# Side-chain swaps in a minibinder against a Coleophoma A/B barrel protein

An exposed β-strand asks two things of a binder: hydrogen-bond partners for its polar backbone, and a surface that suits the side chains around it. On the stress-response A/B barrel domain-containing protein from Coleophoma, the site combines such a strand with neighbouring loops and helices, placing nonpolar side chains close to charged ones.

Target sequence: MADGKVIRVTMFKIPSKADQETILANYLTLSKTQLKDGKPYILSLEAGVAEDDPRSQGFTIVAKSVFKNMDDMKYYDTECAAHEKLKVGNKALGVEGLMTVFYSPSVVAGSA

Starting binder sequence: GEVRLTLKSLYDYEFKPGRERRVWEFDVVARKGGKEVTANYMLFREPAEIKTEAEAAAKVKEDIAYPIAEALR

Predicted structure:
């Protein structure tokens, strides 16, 4: 069971293709440098360019991260040095907006 | 459905030499029936583009309308 897991999704409005490539590289760096108490703690991190679809409403980059519990998600949100570096890097990019949601899955289904 | 926005922070930063950007950060709470979705939205604009919280909130509501509707479906 995925009890206690927290999923975090952030969607970015970044019109510049070059800036989109940069933020993806910055997420890769984040994935390699994220630590809590000296150890990697993010269970899964995926980021990519949104496909061209009018329902995307100008969101061009989506990142999904998975944490074992809310404490780790909140650590990521406010205390993680690697995430702070990502946030600083994002300010240098032409971001128009970003939306973050996090949730614990209520429905879990799949072929596994 | 009902959407409430609460301004969490407002600050300027130097985007490039001589060019400032303003960040309007909102906590978002949306409800429909028994479902509730919470989100955080950060709007980035130059100070001259959006000057009031009401203007910022209106733009944020426009930006989140579709994702929030999907989350509450």
């Amino acid at each position: 069971m995925a009890d206690g897991k927290v999923i975090r999704v952030t969607m970015f409005k970044i019109p510049s293709k070059a800036d989109q490539e940069t933020i993806l590289a910055n997420y890769l760096t984040l994935s390699k440098t994220q630590l809590k108490d000296g150890k990697p703690y993010i269970l899964s991190l995926e980021a990519g360019v949104a496909e061209d679809d009018p329902r995307s409403q100008g969101f061009t980059i989506v990142a999904k991260s998975v944490f074992k519990n809310m404490d780790d998600m909140k650590y990521y949100d406010t205390e993680c040095a690697a995430h702070e570096k990502l946030k600083v890097g994002n300010k240098a990019l032409g971001v128009e907006g970003l939306m973050t949601v996090f949730y614990s899955p209520s429905v879990v289904a799949g072929s596994a | 459905g009902e959407v409430r926005l609460t301004l969490k922070s407002l600050y300027d930063y130097e985007f490039k030499p001589g060019r400032e950007r303003r960040v309007w950060e909102f906590d978002v709470v949306a409800r429909k029936g028994g479902k509730e979705v919470t989100a955080n939205y950060m709007l980035f604009r130059e100070p001259a583009e959006i000057k009031t919280e009401a203007e910022a909130a209106a733009k944020v509501k426009e930006d989140i309308a579709y994702p929030i509707a999907e989350a509450l479906r």

All structures and effects described here come from computational prediction, not from measurement.

In the starting model, binder strand 3 pairs with the target strand, forming backbone hydrogen bonds from N40, M42 and F44 to target T100, L98 and E96. Binder strands 1 and 2 meet target K91 to V95, while helix 1 faces target M11, K13, R55, Q57 and M99. Each mutant is compared with the parent, the best design up to that point.

## A39M

Binder A39, on strand 3, rests against target M99. With methionine here, predicted binding is essentially unchanged, and the parent is retained. M39 still meets M99, but binder P67 loses target M11 and binder I68 loses M99, so any local gain may be offset.

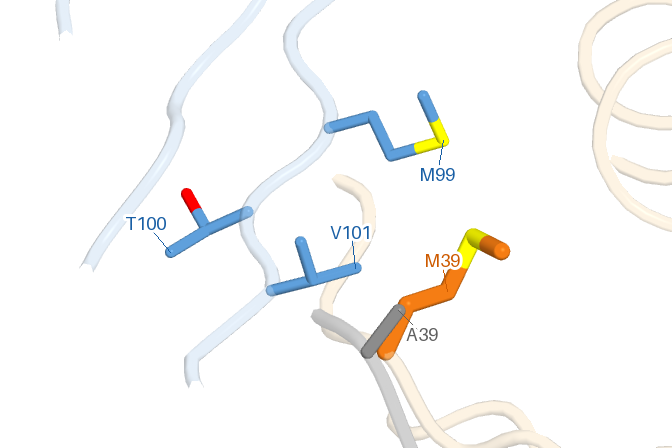
A39M near target M99, T100 and V101, with the old side chain in gray, the new one in orange and target residues in blue. These views use one predicted model apiece and draw its polar contacts as dashes; the text counts only contacts that most of the models share.

## F15N

On strand 1, binder F15 lies across target A92, L93 and G94. The asparagine mutant is a poorer predicted binder. N15 hydrogen-bonds to the backbone of target K91 and A92, which apparently does not compensate for the lost ring packing.

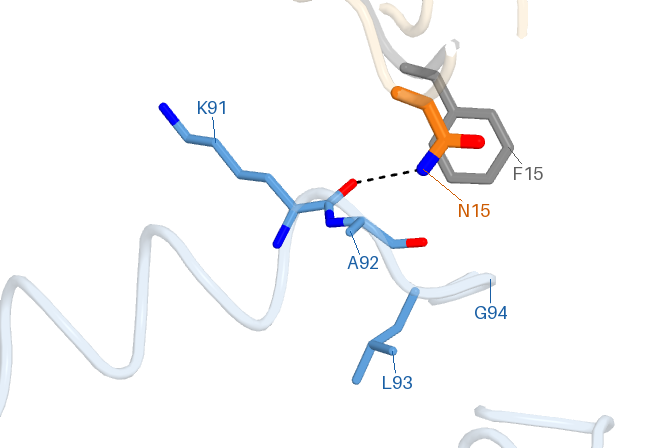
F15N beside target K91, A92, L93 and G94.

## F44W

Binder F44, on strand 3, contacts target V95, E96 and L98. Predicted affinity decreases with tryptophan. W44 keeps these partners and the backbone bond, and also reaches target N90 and K91, so the contacts do not explain the decline. The larger ring may fit less comfortably.

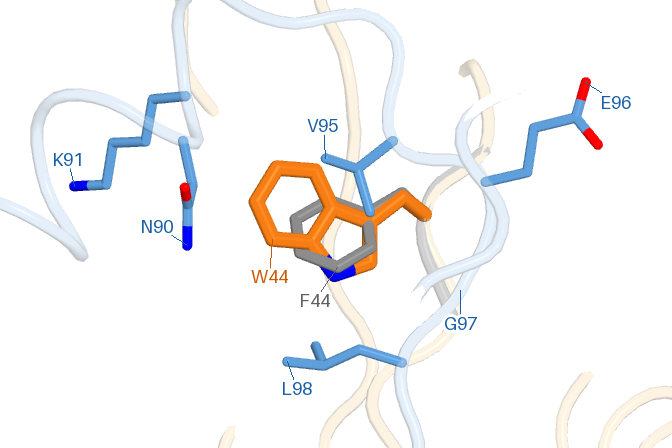
F44W among target N90, K91 and V95 to L98.

## F15I

Isoleucine replaces the binder ring that covers target A92 to G94. The modelled interface deteriorates. I15 touches only A92, suggesting that nonpolar character is insufficient without the reach of the flat ring.

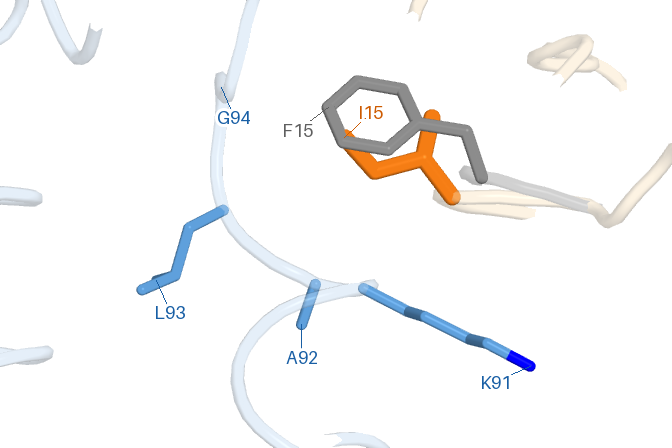
F15I with target K91 to G94.

## R21F

From strand 2, binder R21 hydrogen-bonds to the backbone of target L93 and V95. Predicted binding is greatly reduced by phenylalanine, and the binder can no longer be placed reliably. The ring cannot donate hydrogen bonds to backbone carbonyls, so the swap probably removes an anchor on this loop.

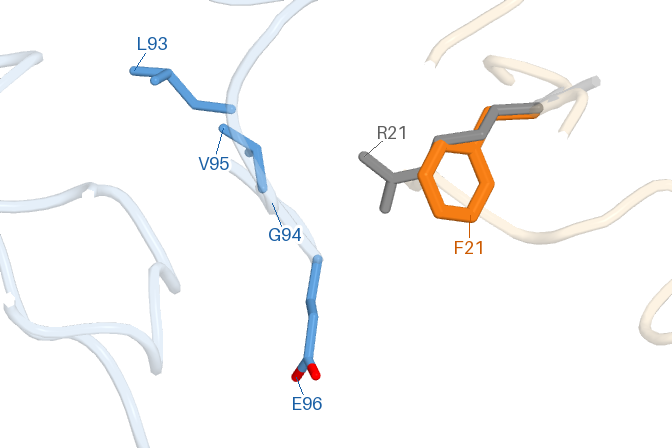
R21F next to target L93, G94, V95 and E96.

## F44N

This swap puts a small amide where binder F44 meets target V95, E96 and L98. Predicted affinity falls. N44 preserves the backbone bond and touches V95 and E96 but loses L98, a likely cost of giving up nonpolar surface.

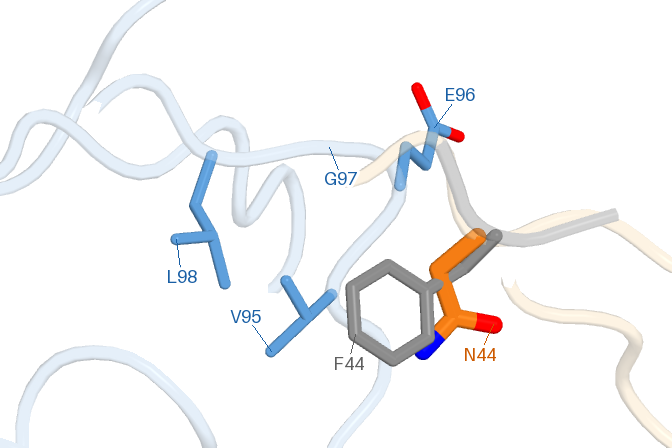
F44N alongside target V95 to L98.

## L43N

Binder L43, on strand 3, only grazes target E96. Asparagine gives a poorer predicted binder. N43 is equally peripheral, but binder R45 loses its hydrogen bond to the E96 backbone, and binder D63 its salt bridge to target K13. Although other contacts appear, including hydrogen bonds from helix 1 to target K13 and Q57, the swap seems to disturb the interface indirectly, perhaps because asparagine favors strands less than leucine does.

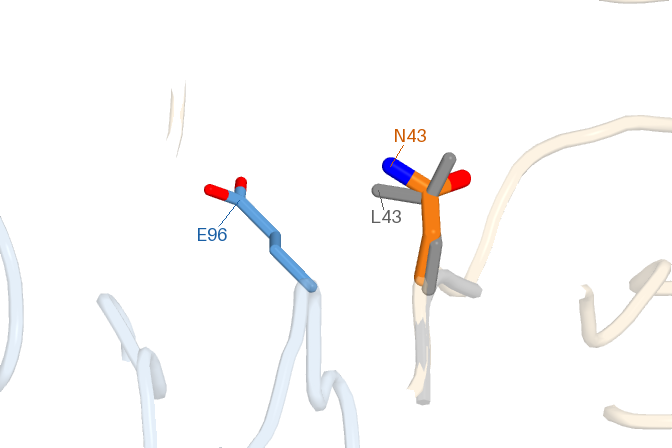
L43N and target E96.

## D63M

In helix 1, binder D63 sits against target K13 and forms a salt bridge with it. The modelled interface deteriorates sharply with methionine, leaving no dependable binding geometry. A neutral side chain cannot pair with the lysine's charge, an interaction that may help position the helix.

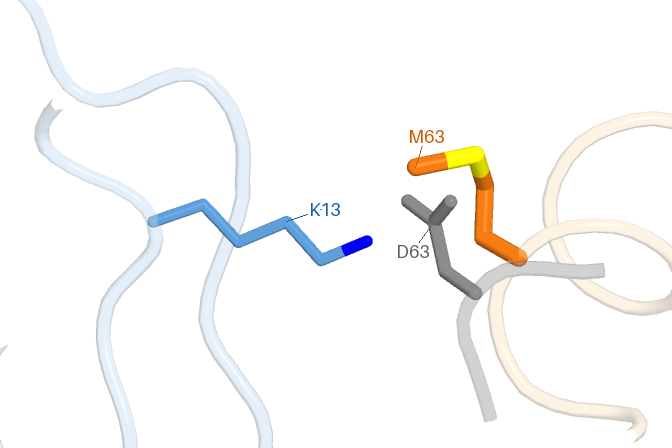
D63M and target K13.

## Y41R

Binder Y41, on the paired strand, contacts target F59, G97, L98 and M99. The arginine mutant is a far poorer predicted binder, and its position on the target is uncertain. Exchanging an aromatic ring for a charged group probably suits this largely nonpolar patch badly, and nearby target K13 may add repulsion.

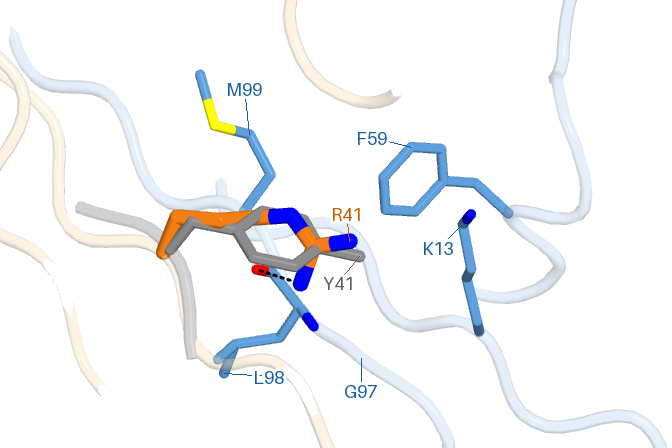
Y41R among target K13, F59, G97, L98 and M99.

## K59Q

Binder K59 lies in helix 1 and makes no persistent contact with the target. Predicted affinity increases with glutamine, and this mutant becomes the parent. Q59 has no stable target partner either, so direct contacts do not account for the gain. An effect of removing positive charge is possible.

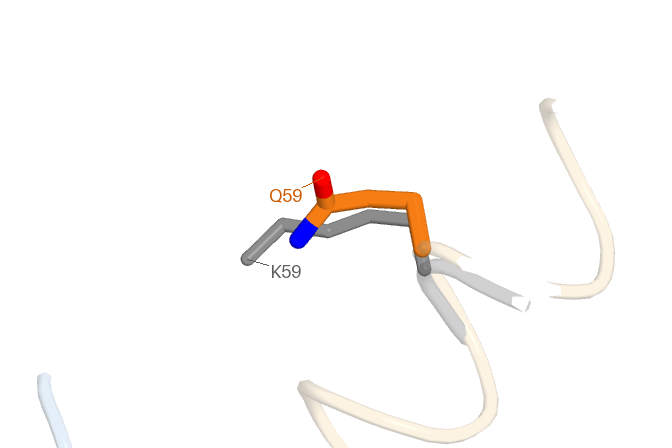
K59Q, with no target residue close enough to be drawn.

## F15Q

In the K59Q parent, binder F15 rests on target A92 and L93. Glutamine reduces predicted binding. Q15 touches A92 and bonds to its backbone but leaves L93. Binder R21 also loses its bond to L93, and binder P67 its contact with target M99. A polar bond again appears to be an inadequate substitute for the ring.

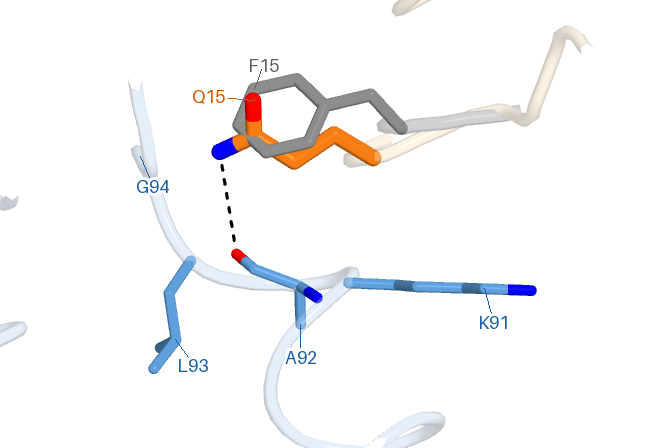
F15Q near target K91 to G94.

## P67F

Binder P67, in helix 1, touches only target M99 in the current parent. With phenylalanine the modelled interface improves, making K59Q/P67F the parent. F67 keeps M99 and adds target M11, S56, Q57 and F59. The ring likely fills space among the methionines and the aromatic F59 that proline leaves open; removing proline may also help the helix.

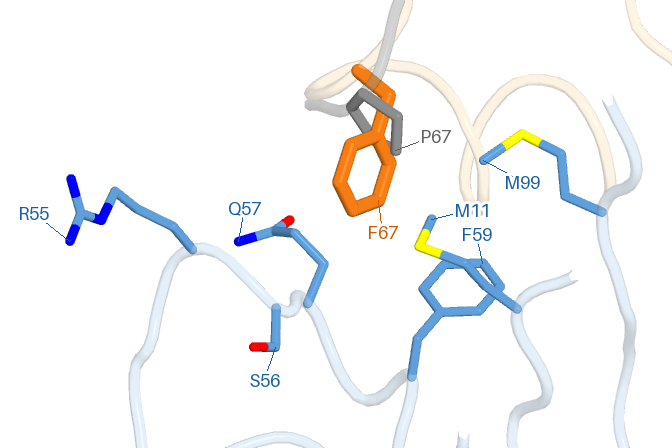
P67F among target M11, R55, S56, Q57, F59 and M99.

## A39F

An aromatic side chain replaces the methyl group of binder A39, which contacts target M99. Predicted affinity decreases. F39 finds no partner beyond M99, while binder F67 loses target S56. The rigid ring may be too bulky for this position.

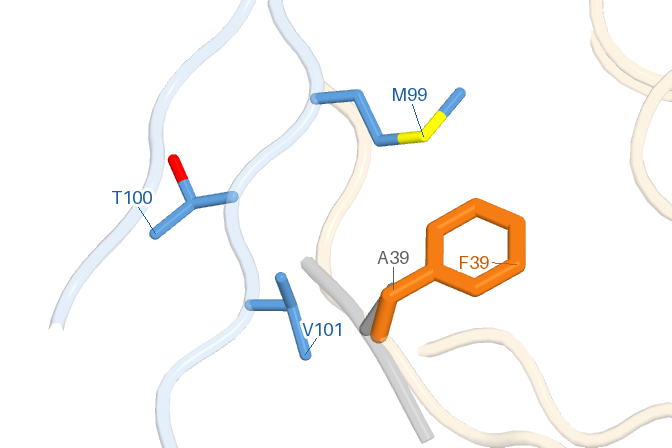
A39F beside target M99, T100 and V101.

## F44R

Arginine takes the place of binder F44 against target V95, E96 and L98. The result is a poorer predicted binder. R44 retains the backbone bond but packs against V95 alone, and binder Y11 loses target K91. A flexible, charged chain seems ill-suited to covering valine and leucine.

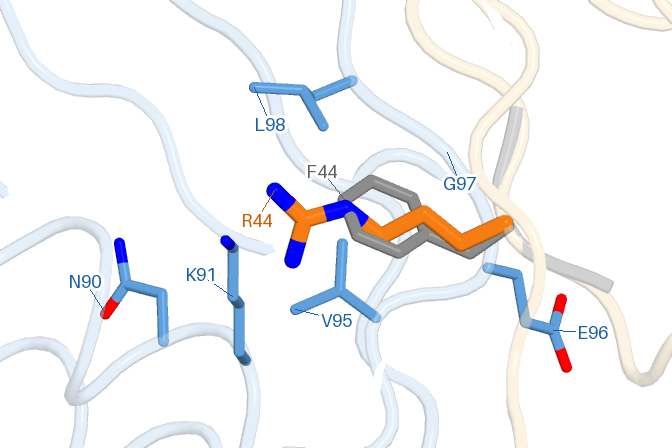
F44R with target N90, K91 and V95 to L98.

## F44V

Valine, a nonpolar residue common in strands, replaces the binder ring that spans target V95, E96 and L98. Predicted binding is reduced. V44 keeps the backbone bond but misses L98, probably because it is too short. Binder R21 gains contact with target G94, while Y11 loses its packing and Y13 its hydrogen bond with target K91.

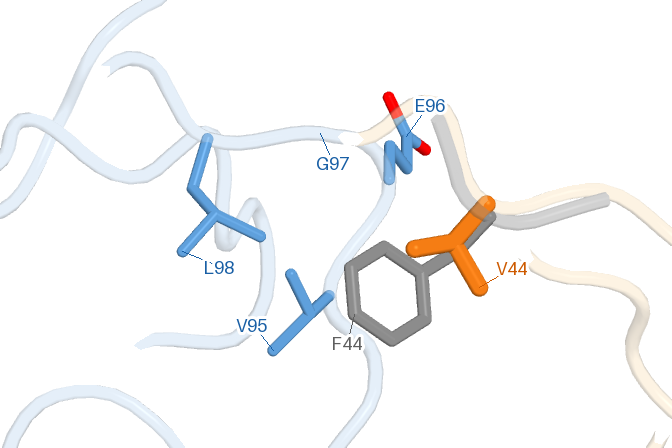
F44V next to target V95 to L98.

## Y66W

Binder Y66, in helix 1, leans on target R55 and Q57. The modelled interface deteriorates with tryptophan. W66 keeps only Q57, suggesting that the larger ring cannot lie against the arginine as tyrosine does.

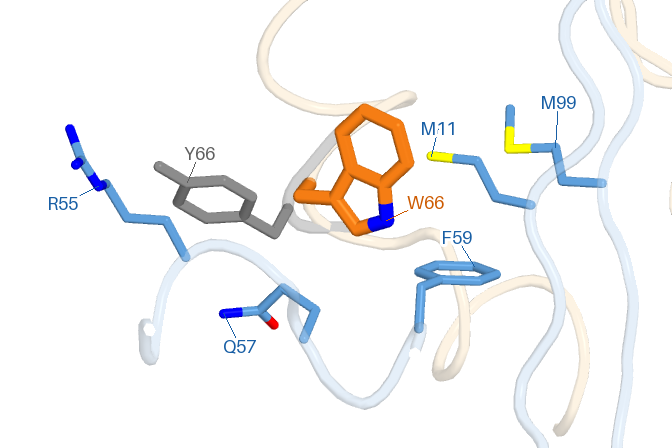
Y66W near target M11, R55, Q57, F59 and M99.

## A39L

Leucine extends binder A39, whose contact is with target M99. This mutant is a better predicted binder, and the swap is kept. M99 remains the sole partner, so the gain may lie in the closeness of fit. Leucine offers more nonpolar surface than alanine, with less flexibility than methionine and less bulk than phenylalanine.

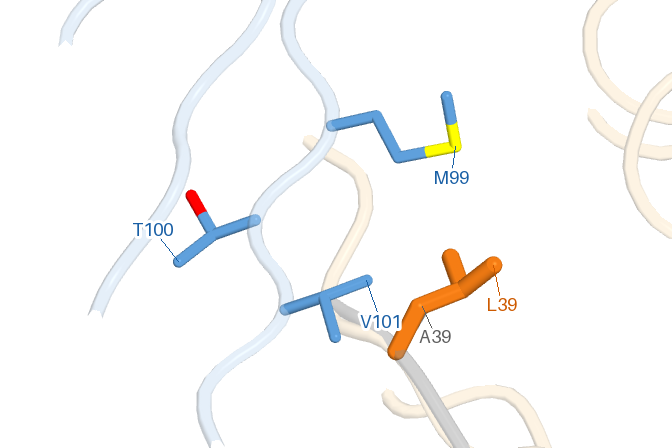
A39L alongside target M99, T100 and V101.

## A39L/K59Q/P67F

The best design overall carries A39L/K59Q/P67F. It is a far better predicted binder than the starting design, and its interface is modelled with confidence.

Final binder sequence: GEVRLTLKSLYDYEFKPGRERRVWEFDVVARKGGKEVTLNYMLFREPAEIKTEAEAAAQVKEDIAYFIAEALR

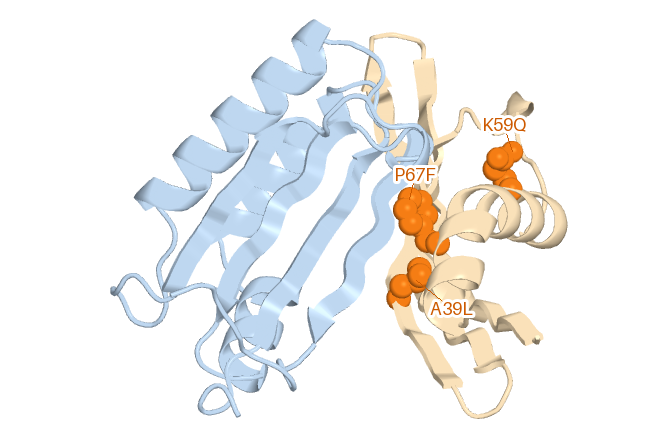
The final complex, with the target in pale blue, the binder in pale orange and the A39L/K59Q/P67F side chains as orange spheres.

The predictions favor a binder strand paired with target E96 to T100 and flanked by well-fitted nonpolar side chains. Around target M99, they favor leucine at binder position 39, tyrosine at 41 and phenylalanine at 67, with both rings also reaching target F59. Phenylalanine outperforms every alternative tried at binder position 15, over target A92 and L93, and at 44, over target V95 and L98.

Two polar anchors appear important: binder R21, donating hydrogen bonds to the target loop backbone, and binder D63, pairing with target K13. The models also prefer tyrosine at binder position 66, against target R55 and Q57, as well as leucine at 43 and glutamine at 59, although these last two make little or no direct contact.

The swaps most strongly disfavored replace either polar anchor with a nonpolar residue or put arginine at binder position 41. The predictions also argue against smaller or polar residues at 15 and 44, and against extra bulk in the form of phenylalanine at 39 or tryptophan at 44 or 66.